Student: Here is the target, a halobacterial output domain-containing protein from Halobacteriales, or possibly one domain of it: MDDYERVPVGDWSDVTEHLRELAEDGEVSESDEGIEITVGNATFLVTRDGRVSAEMPLHDFEDGEVEVLYFDHDRGAVRVENGDRSYEFRAPS

And here is the starting binder, a nanobody: EVQLVESGGGVVQPGGSLRLSCVASRIDVSKSSQAWYRQTPGNQRDWLATIMPGGSTFYADSVKGRFTVSRDNAKNTVYLQMNSLRPEDTALYYCRDLISSYWGQGTLVTVSS

This is the structural model for those sequences.
Amino acid sequence: MDDYERVPVGDWSDVTEHLRELAEDGEVSESDEGIEITVGNATFLVTRDGRVSAEMPLHDFEDGEVEVLYFDHDRGAVRVENGDRSYEFRAPS
Amino acid sequence: EVQLVESGGGVVQPGGSLRLSCVASRIDVSKSSQAWYRQTPGNQRDWLATIMPGGSTFYADSVKGRFTVSRDNAKNTVYLQMNSLRPEDTALYYCRDLISSYWGQGTLVTVSS
């Protein structure tokens, strides 16, 4: 079952907790203004003001004004939705 | 303490070019993401471009195709190449390391005939 857990960006402690879980043994860098995880060659960044950036071996994406992140830890994924746009970061296993 | 120092601003005519530099100390720019922002009086800082540790770059629609962010890891420096400048590009330009939350003092770009 592919159930994503909905995490508003405004719930910043929840965002950082979920991203640490998604990162597993990867690297996590965090400040008052943002959090960035690196797993293998993949990097996901979110700032408190809602800017999301991701780079993965095969694709990248960026979006501003993101309000909600959707996590699926069984798949190692976070989905980003903003209006009609939808993007997915998949942490390499 | 982390420092980011912007330079390269100045006065140019519309259609002109400038290259801004952001020299970092006490952080390794190759290990994090940096971004360029600009600010006009009475407004919030606008995001312009981001460069990620693996080299991926992203641009705001207003500057896409005209501005290029790059990084020289050996010089611990991030650049913003600005081409086809317009009067609406007049602003104070800042670089920022997105994780350490440090901002530079900014460098002024004025585009006017």

Where do they meet?

Tutor: On the target's strands, where acidic residues such as Glu36, Glu55, Asp60 and Glu62 accompany Thr43, Leu45 and Arg51. The binder mainly uses CDR2 and CDR3. Numbering is sequential along each chain, not an antibody scheme. Every structure and binding effect here is a computed estimate, plausible but unmeasured.

Student: The first round changes binder serine 32 to threonine and isoleucine 99 to valine. Ser32 in CDR1 grazes target Glu36, while Ile99 in CDR3 rests against target Ser29 and Glu36. Does this cost any binding?

Tutor: No, predicted binding improves, so this becomes the template, the design we build on. Val99 keeps target Ser29 and adds a backbone hydrogen bond to target Ser31. Thr32 stays peripheral, and binder Arg96 stops leaning on target Glu33. The smaller valine may let the backbone settle closer, but neither substitution is isolated.

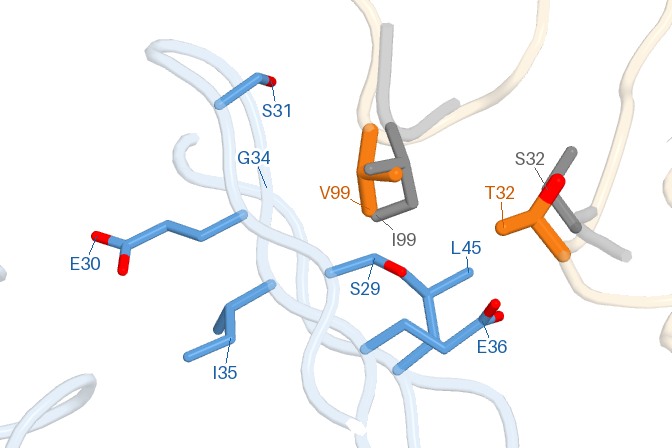
Isoleucine 99 to valine and serine 32 to threonine near target Ser29, Ser31 and Glu36, with old side chains gray, new ones orange and target residues blue. Only one of the repeated predictions is pictured each time, with dashes for its possible hydrogen bonds; some don't hold up in repeat predictions, and the text doesn't count them.

Student: Binder Phe58 in CDR2 lies against target Ser53, Asp60, Phe61 and Glu62. Does binding rise on changing phenylalanine 58 to tyrosine?

Tutor: No, it is predicted to fall sharply, and the binder cannot be placed reliably. Perhaps the added hydroxyl has no room there.

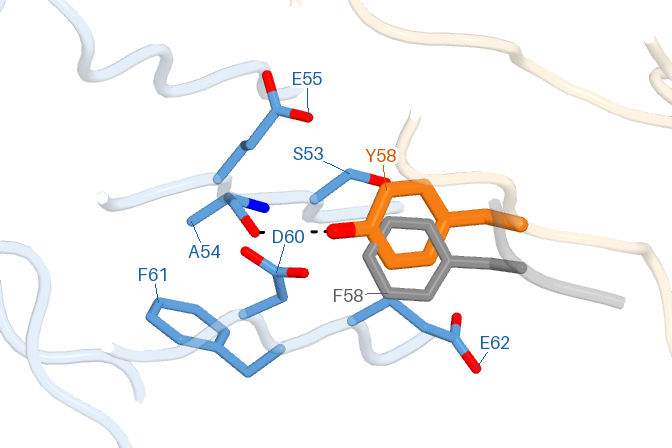
Phenylalanine 58 to tyrosine, beside target Asp60, Phe61 and Glu62.

Student: Binder Ser100 in CDR3 only brushes target Ser31. Should serine 100 to leucine count as a gain of binding?

Tutor: Yes, a gain is predicted, and Leu100 joins the template. It too only brushes that serine, so the contacts don't explain the improvement.

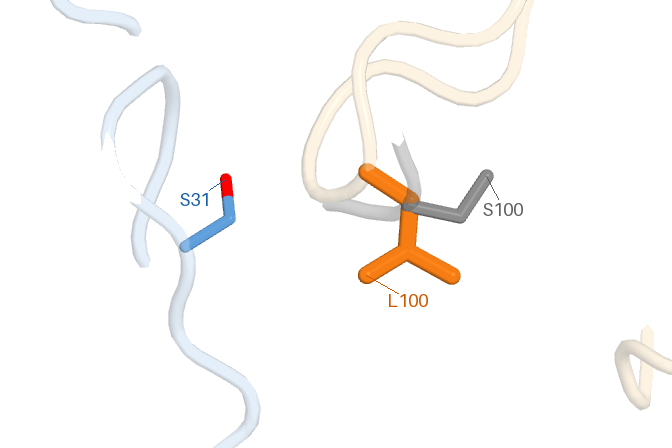
Serine 100 to leucine, beside target Ser31.

Student: Next door, binder Ser101 sits against target Glu33. Does serine 101 to glutamine make the association less stable?

Tutor: Yes, the modelled association is much less stable. Gln101 still meets target Glu33, and the binder even adds hydrogen bonds to target Glu55 and Asp60. Those contacts don't account for the loss, though a longer side chain may suit this loop poorly.

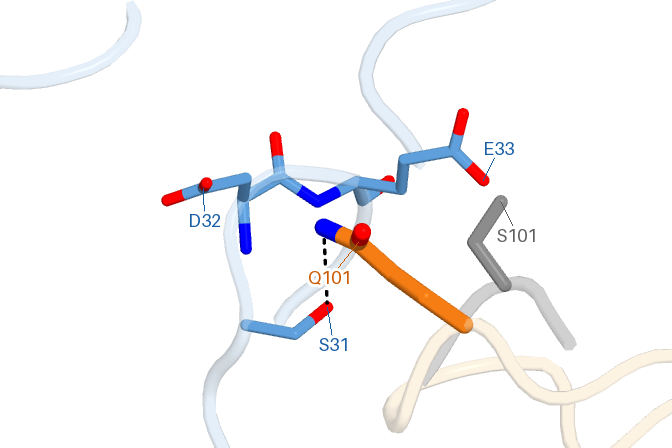
Serine 101 to glutamine, near target Ser31, Asp32 and Glu33.

Student: In CDR2, Pro53 touches target Glu36 and Thr43, and Phe58 covers target Asp60 through Glu62. Would proline 53 to tyrosine with phenylalanine 58 to valine compromise the hold?

Tutor: Very likely. The predicted hold is far weaker, with no dependable placement. Tyrosine could crowd one patch while valine underfills the other, but either might be responsible.

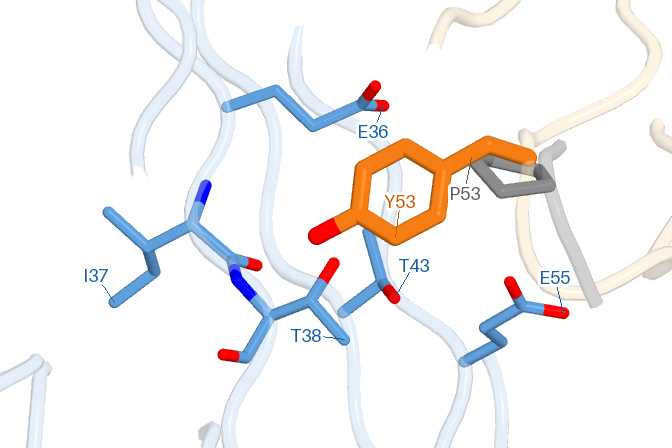
Proline 53 to tyrosine, laid onto the earlier design's pose near target Glu36, Thr43 and Glu55.

Student: Binder Val99 contacts target Ser29, Glu30 and Glu36, with that backbone bond to target Ser31. Does valine 99 to leucine make it bind better?

Tutor: No, it is expected to bind worse. Leu99 keeps the backbone bond and target Ser29 but shifts toward target Gly34, Ile35 and Leu45. Although hydrogen bonds form elsewhere, binder Ser33 loses its bonds to target Glu36, and binder Met52 leaves target Thr43. The larger side chain probably nudges the binder out of position.

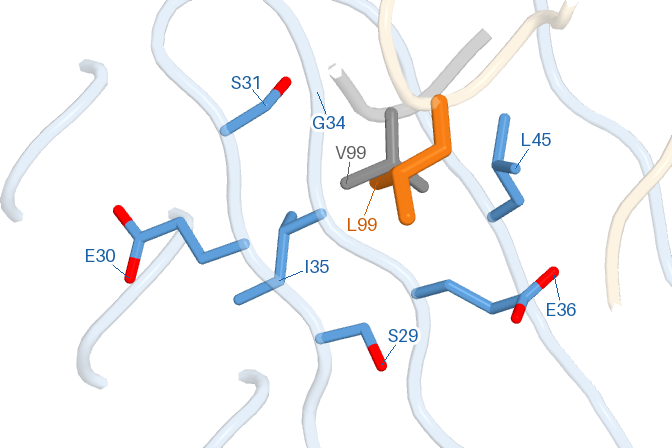
Valine 99 to leucine, among target Ser29, Gly34, Glu36 and Leu45.

Student: Binder Phe58 still covers target Asp60 through Glu62, and Ser101 meets target Glu33. Is there a cost to phenylalanine 58 to isoleucine with serine 101 to glycine?

Tutor: No, predicted binding roughly holds, and the template stays unchanged. Ile58 loses target Phe61, and Gly101 hardly reaches target Glu33. CDR2 gives up backbone bonds to target Glu55, while hydrogen bonds appear to target Arg51 and Glu62. Gains and losses may cancel.

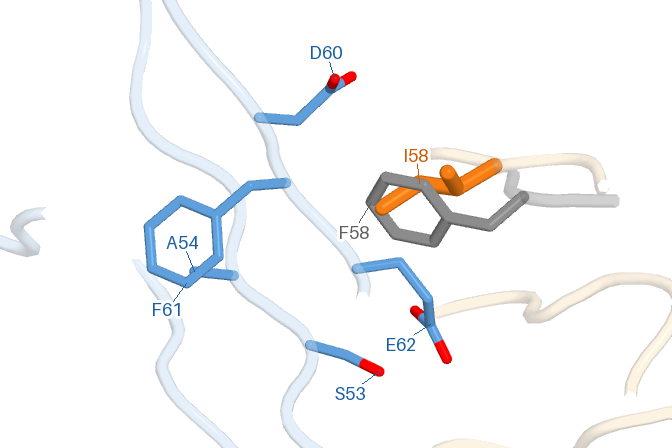
Phenylalanine 58 to isoleucine, beside target Asp60, Phe61 and Glu62.

Student: Binder Thr50 in CDR2 just skims target Ser53. Does binding rise after threonine 50 to aspartate?

Tutor: No, computed binding drops steeply. Asp50 forms a salt bridge with target Arg51, but binder Arg96 swaps its bridge from target Asp49 to Glu33, and binder Trp47 and Pro53 lose contact with target Glu62 and Glu36, respectively. Putting a carboxylate against this acidic face probably costs more than one salt bridge repays.

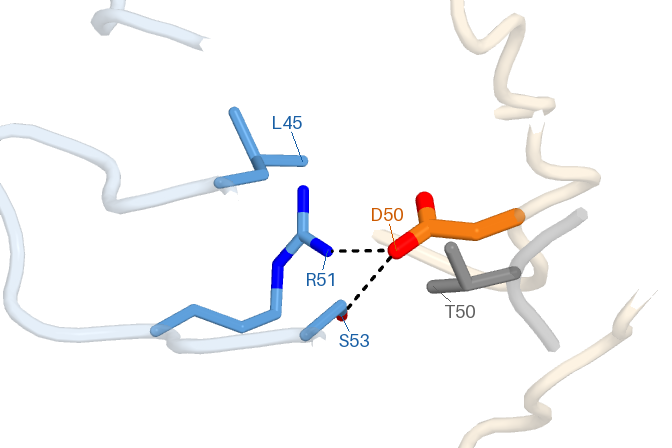
Threonine 50 to aspartate, near target Leu45, Arg51 and Ser53.

Student: Binder Gly54 makes a backbone hydrogen bond to target Glu55, and Leu98 in CDR3 rests on target Leu45 and Thr47. Is glycine 54 to asparagine with leucine 98 to lysine a gain-of-binding variant?

Tutor: No, a large loss is predicted, with no trustworthy arrangement of the pair. The loop may need glycine's backbone freedom, or lysine may bring charge into a nonpolar contact. This round cannot separate the two.

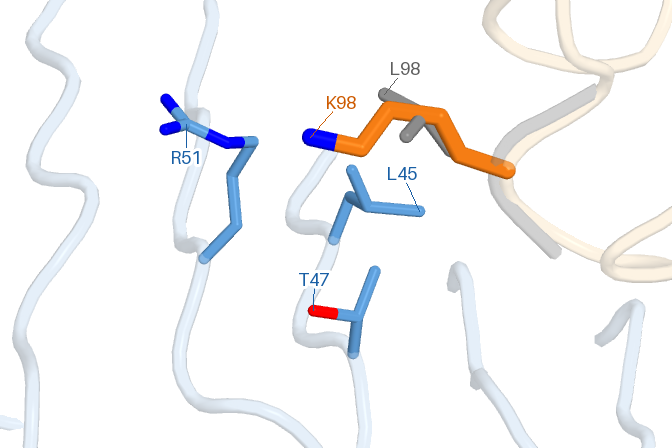
Leucine 98 to lysine, laid onto the earlier design's pose near target Leu45, Thr47 and Arg51.

Student: The template still has Ser101 against target Glu33. Does serine 101 to glycine alone destabilize the association?

Tutor: No, the modelled association becomes more stable, and Gly101 is kept. It only grazes target Ser31 and Glu33, so the benefit may come from less bulk or a freer backbone. That fits glutamine's poor showing, and suggests Ile58 offset this gain earlier.

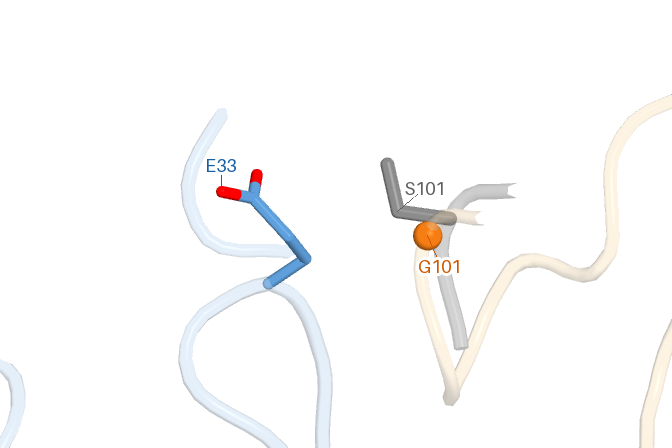
Serine 101 to glycine, beside target Glu33.

Student: Binder Ser30 in CDR1 has no lasting target contact, while Pro53 lies on target Glu36 and Thr43. Would serine 30 to glycine with proline 53 to threonine loosen the hold?

Tutor: Yes, a looser hold is predicted. Gly30 has no lasting contact either. Thr53 hydrogen-bonds to target Glu36, but proline's packing is gone, as is binder Ser33's backbone bond to that glutamate.

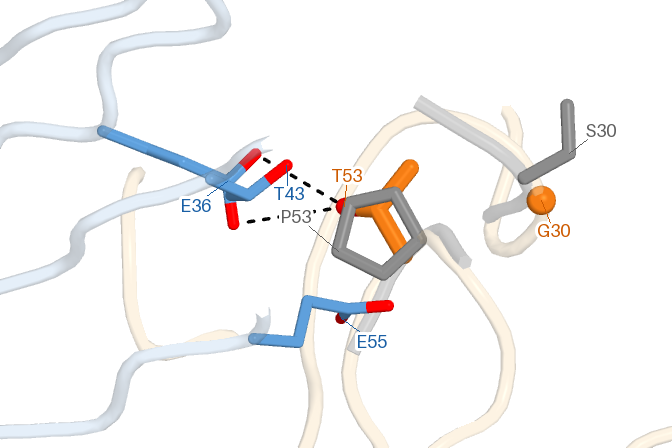
Proline 53 to threonine and serine 30 to glycine, with target Glu36, Thr43 and Glu55.

Student: And proline 53 to threonine alone, starting from those same contacts? Does that bind better?

Tutor: No, predicted binding is again worse, so the loss doesn't require Gly30. The same hydrogen bonds are traded at target Glu36, and binder Val99 also leaves target Glu30. Proline's rigid ring probably supports a fit that the new bond cannot replace.

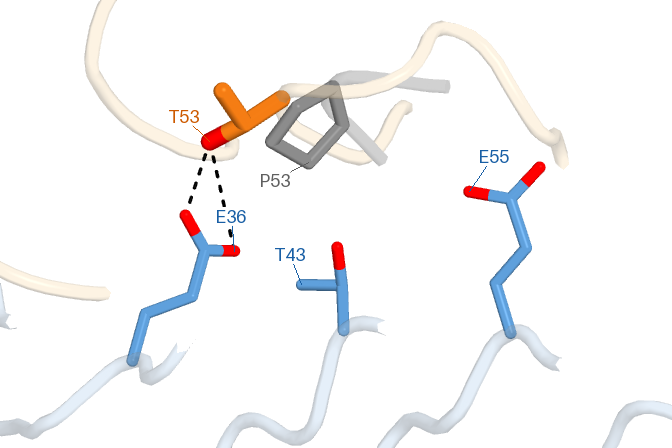
Proline 53 to threonine, near target Glu36, Thr43 and Glu55.

Student: Binder Phe58 contacts target Ser53 and Asp60 through Glu62, while Leu100 skims target Glu30, Ser31 and Glu33. Do phenylalanine 58 to methionine and leucine 100 to serine cost us anything?

Tutor: No, computed binding improves, and both enter the template. Met58 lies against target Asp60 and Glu62, and Ser100 lightly touches target Ser31 and Glu33. Flexible methionine may fit this surface well, especially since leucine beat serine at 100 earlier. But the template has changed since then, so the credit belongs to the pair.

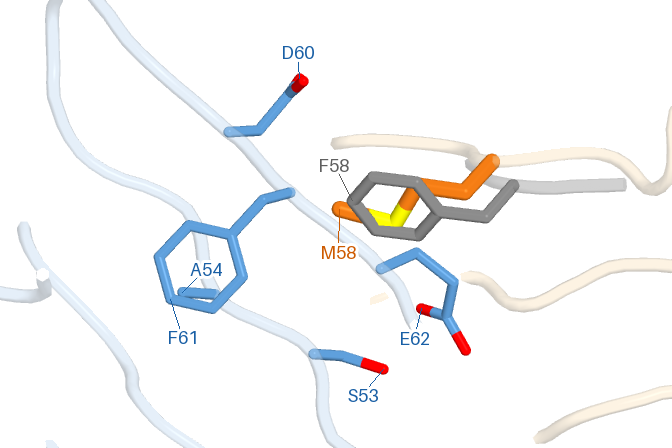
Phenylalanine 58 to methionine, beside target Asp60, Phe61 and Glu62.

Student: Binder Ser33 in CDR1 holds target Glu36 through backbone and side-chain hydrogen bonds. Does binding rise with serine 33 to arginine?

Tutor: No, it is predicted to fall a long way, and no convincing complex emerges. Positive charge looks attractive beside glutamate, but arginine is probably too large for serine's close fit.

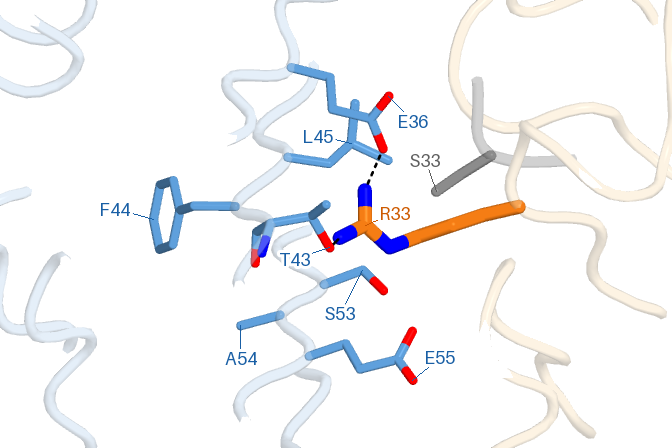
Serine 33 to arginine, near target Glu36, Thr43 and Leu45.

Student: Binder Ser100 makes only glancing contact with target Ser31 and Glu33. Should serine 100 to aspartate be considered a gain?

Tutor: No, it brings a large predicted loss. The light contacts are unchanged, but repulsion from nearby target glutamates could act without close contact.

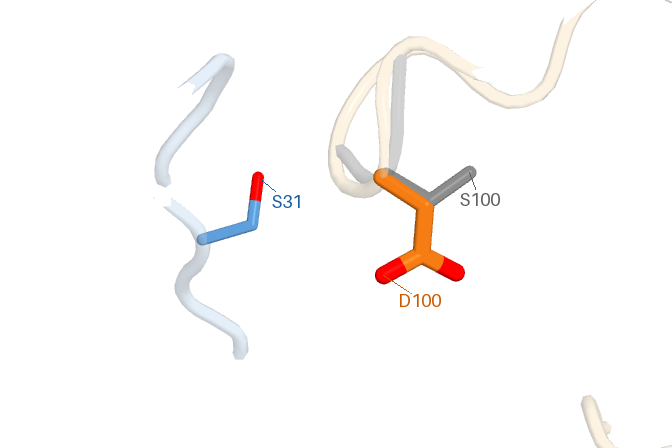
Serine 100 to aspartate, beside target Ser31.

Student: From that same lightly touching serine, does serine 100 to asparagine make the association less stable?

Tutor: Yes, in the prediction, though less severely than aspartate. Asn100 skims target Glu30, Ser31 and Glu33. The comparison suggests charge is part of aspartate's penalty, but the contacts leave asparagine's own loss unexplained.

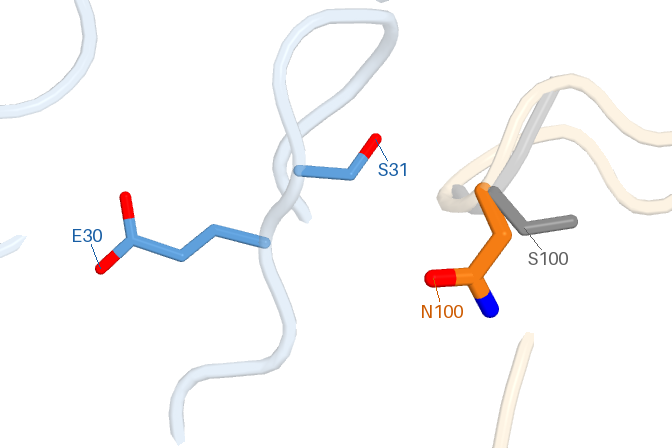
Serine 100 to asparagine, near target Glu30 and Ser31.

Student: Binder Thr50 brushes target Ser53 and Glu62. Val99 nestles against target Ser29, Glu30 and Glu36, with backbone bonds to target Ser31 and Gly34. Would threonine 50 to aspartate with valine 99 to methionine compromise the hold?

Tutor: Yes, the expected hold is far weaker, and the binder's position is uncertain. Asp50 was already damaging alone, so methionine's share is unknown.

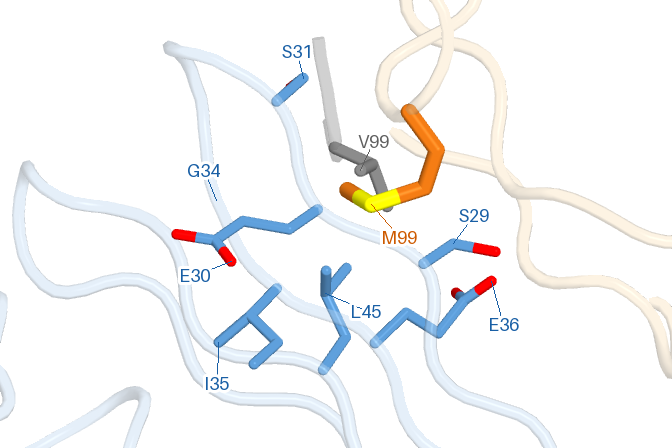
Valine 99 to methionine, among target Ser29, Ser31, Gly34 and Glu36.

Student: Which design comes out best overall?

Tutor: The template carrying Thr32, Met58, Val99 and Gly101, with position 100 back to serine. It is predicted to bind far better than the start, with a confidently modelled interface: EVQLVESGGGVVQPGGSLRLSCVASRIDVSKTSQAWYRQTPGNQRDWLATIMPGGSTMYADSVKGRFTVSRDNAKNTVYLQMNSLRPEDTALYYCRDLVSGYWGQGTLVTVSS

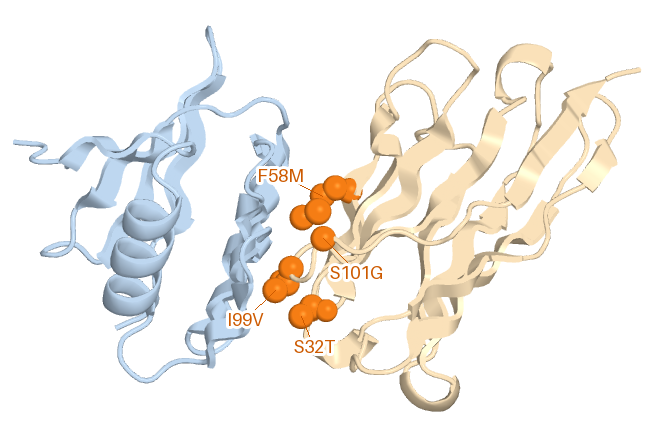
The whole final complex, with the target pale blue, the binder pale orange and side chains that differ from the start as orange spheres.

Student: So what does this target want from a binder?

Tutor: The predictions favor close packing and backbone hydrogen bonds along its strands. Target Glu36 suits a small Ser33 and a rigid Pro53 on the binder. Binder Gly54 and Ser56 bond to target Glu55, with binder Met52 packed alongside. Binder position 58 favors a sizeable nonpolar side chain, methionine or phenylalanine, over target Asp60 and Glu62, while framework Trp47 meets target Arg51 and Glu62.

In CDR3, the favored design has Arg96 paired with target Asp49, nonpolar Leu98 on target Leu45 and Thr47, compact Val99 bonding through its backbone to target Ser31 and Gly34, and glycine at 101.

The predictions argue against aspartate at binder positions 50 and 100, longer side chains at 33, 99 and 101, tyrosine at 58, and replacing Pro53. On this surface, a new hydrogen bond or salt bridge is a poor trade if it disturbs the existing fit.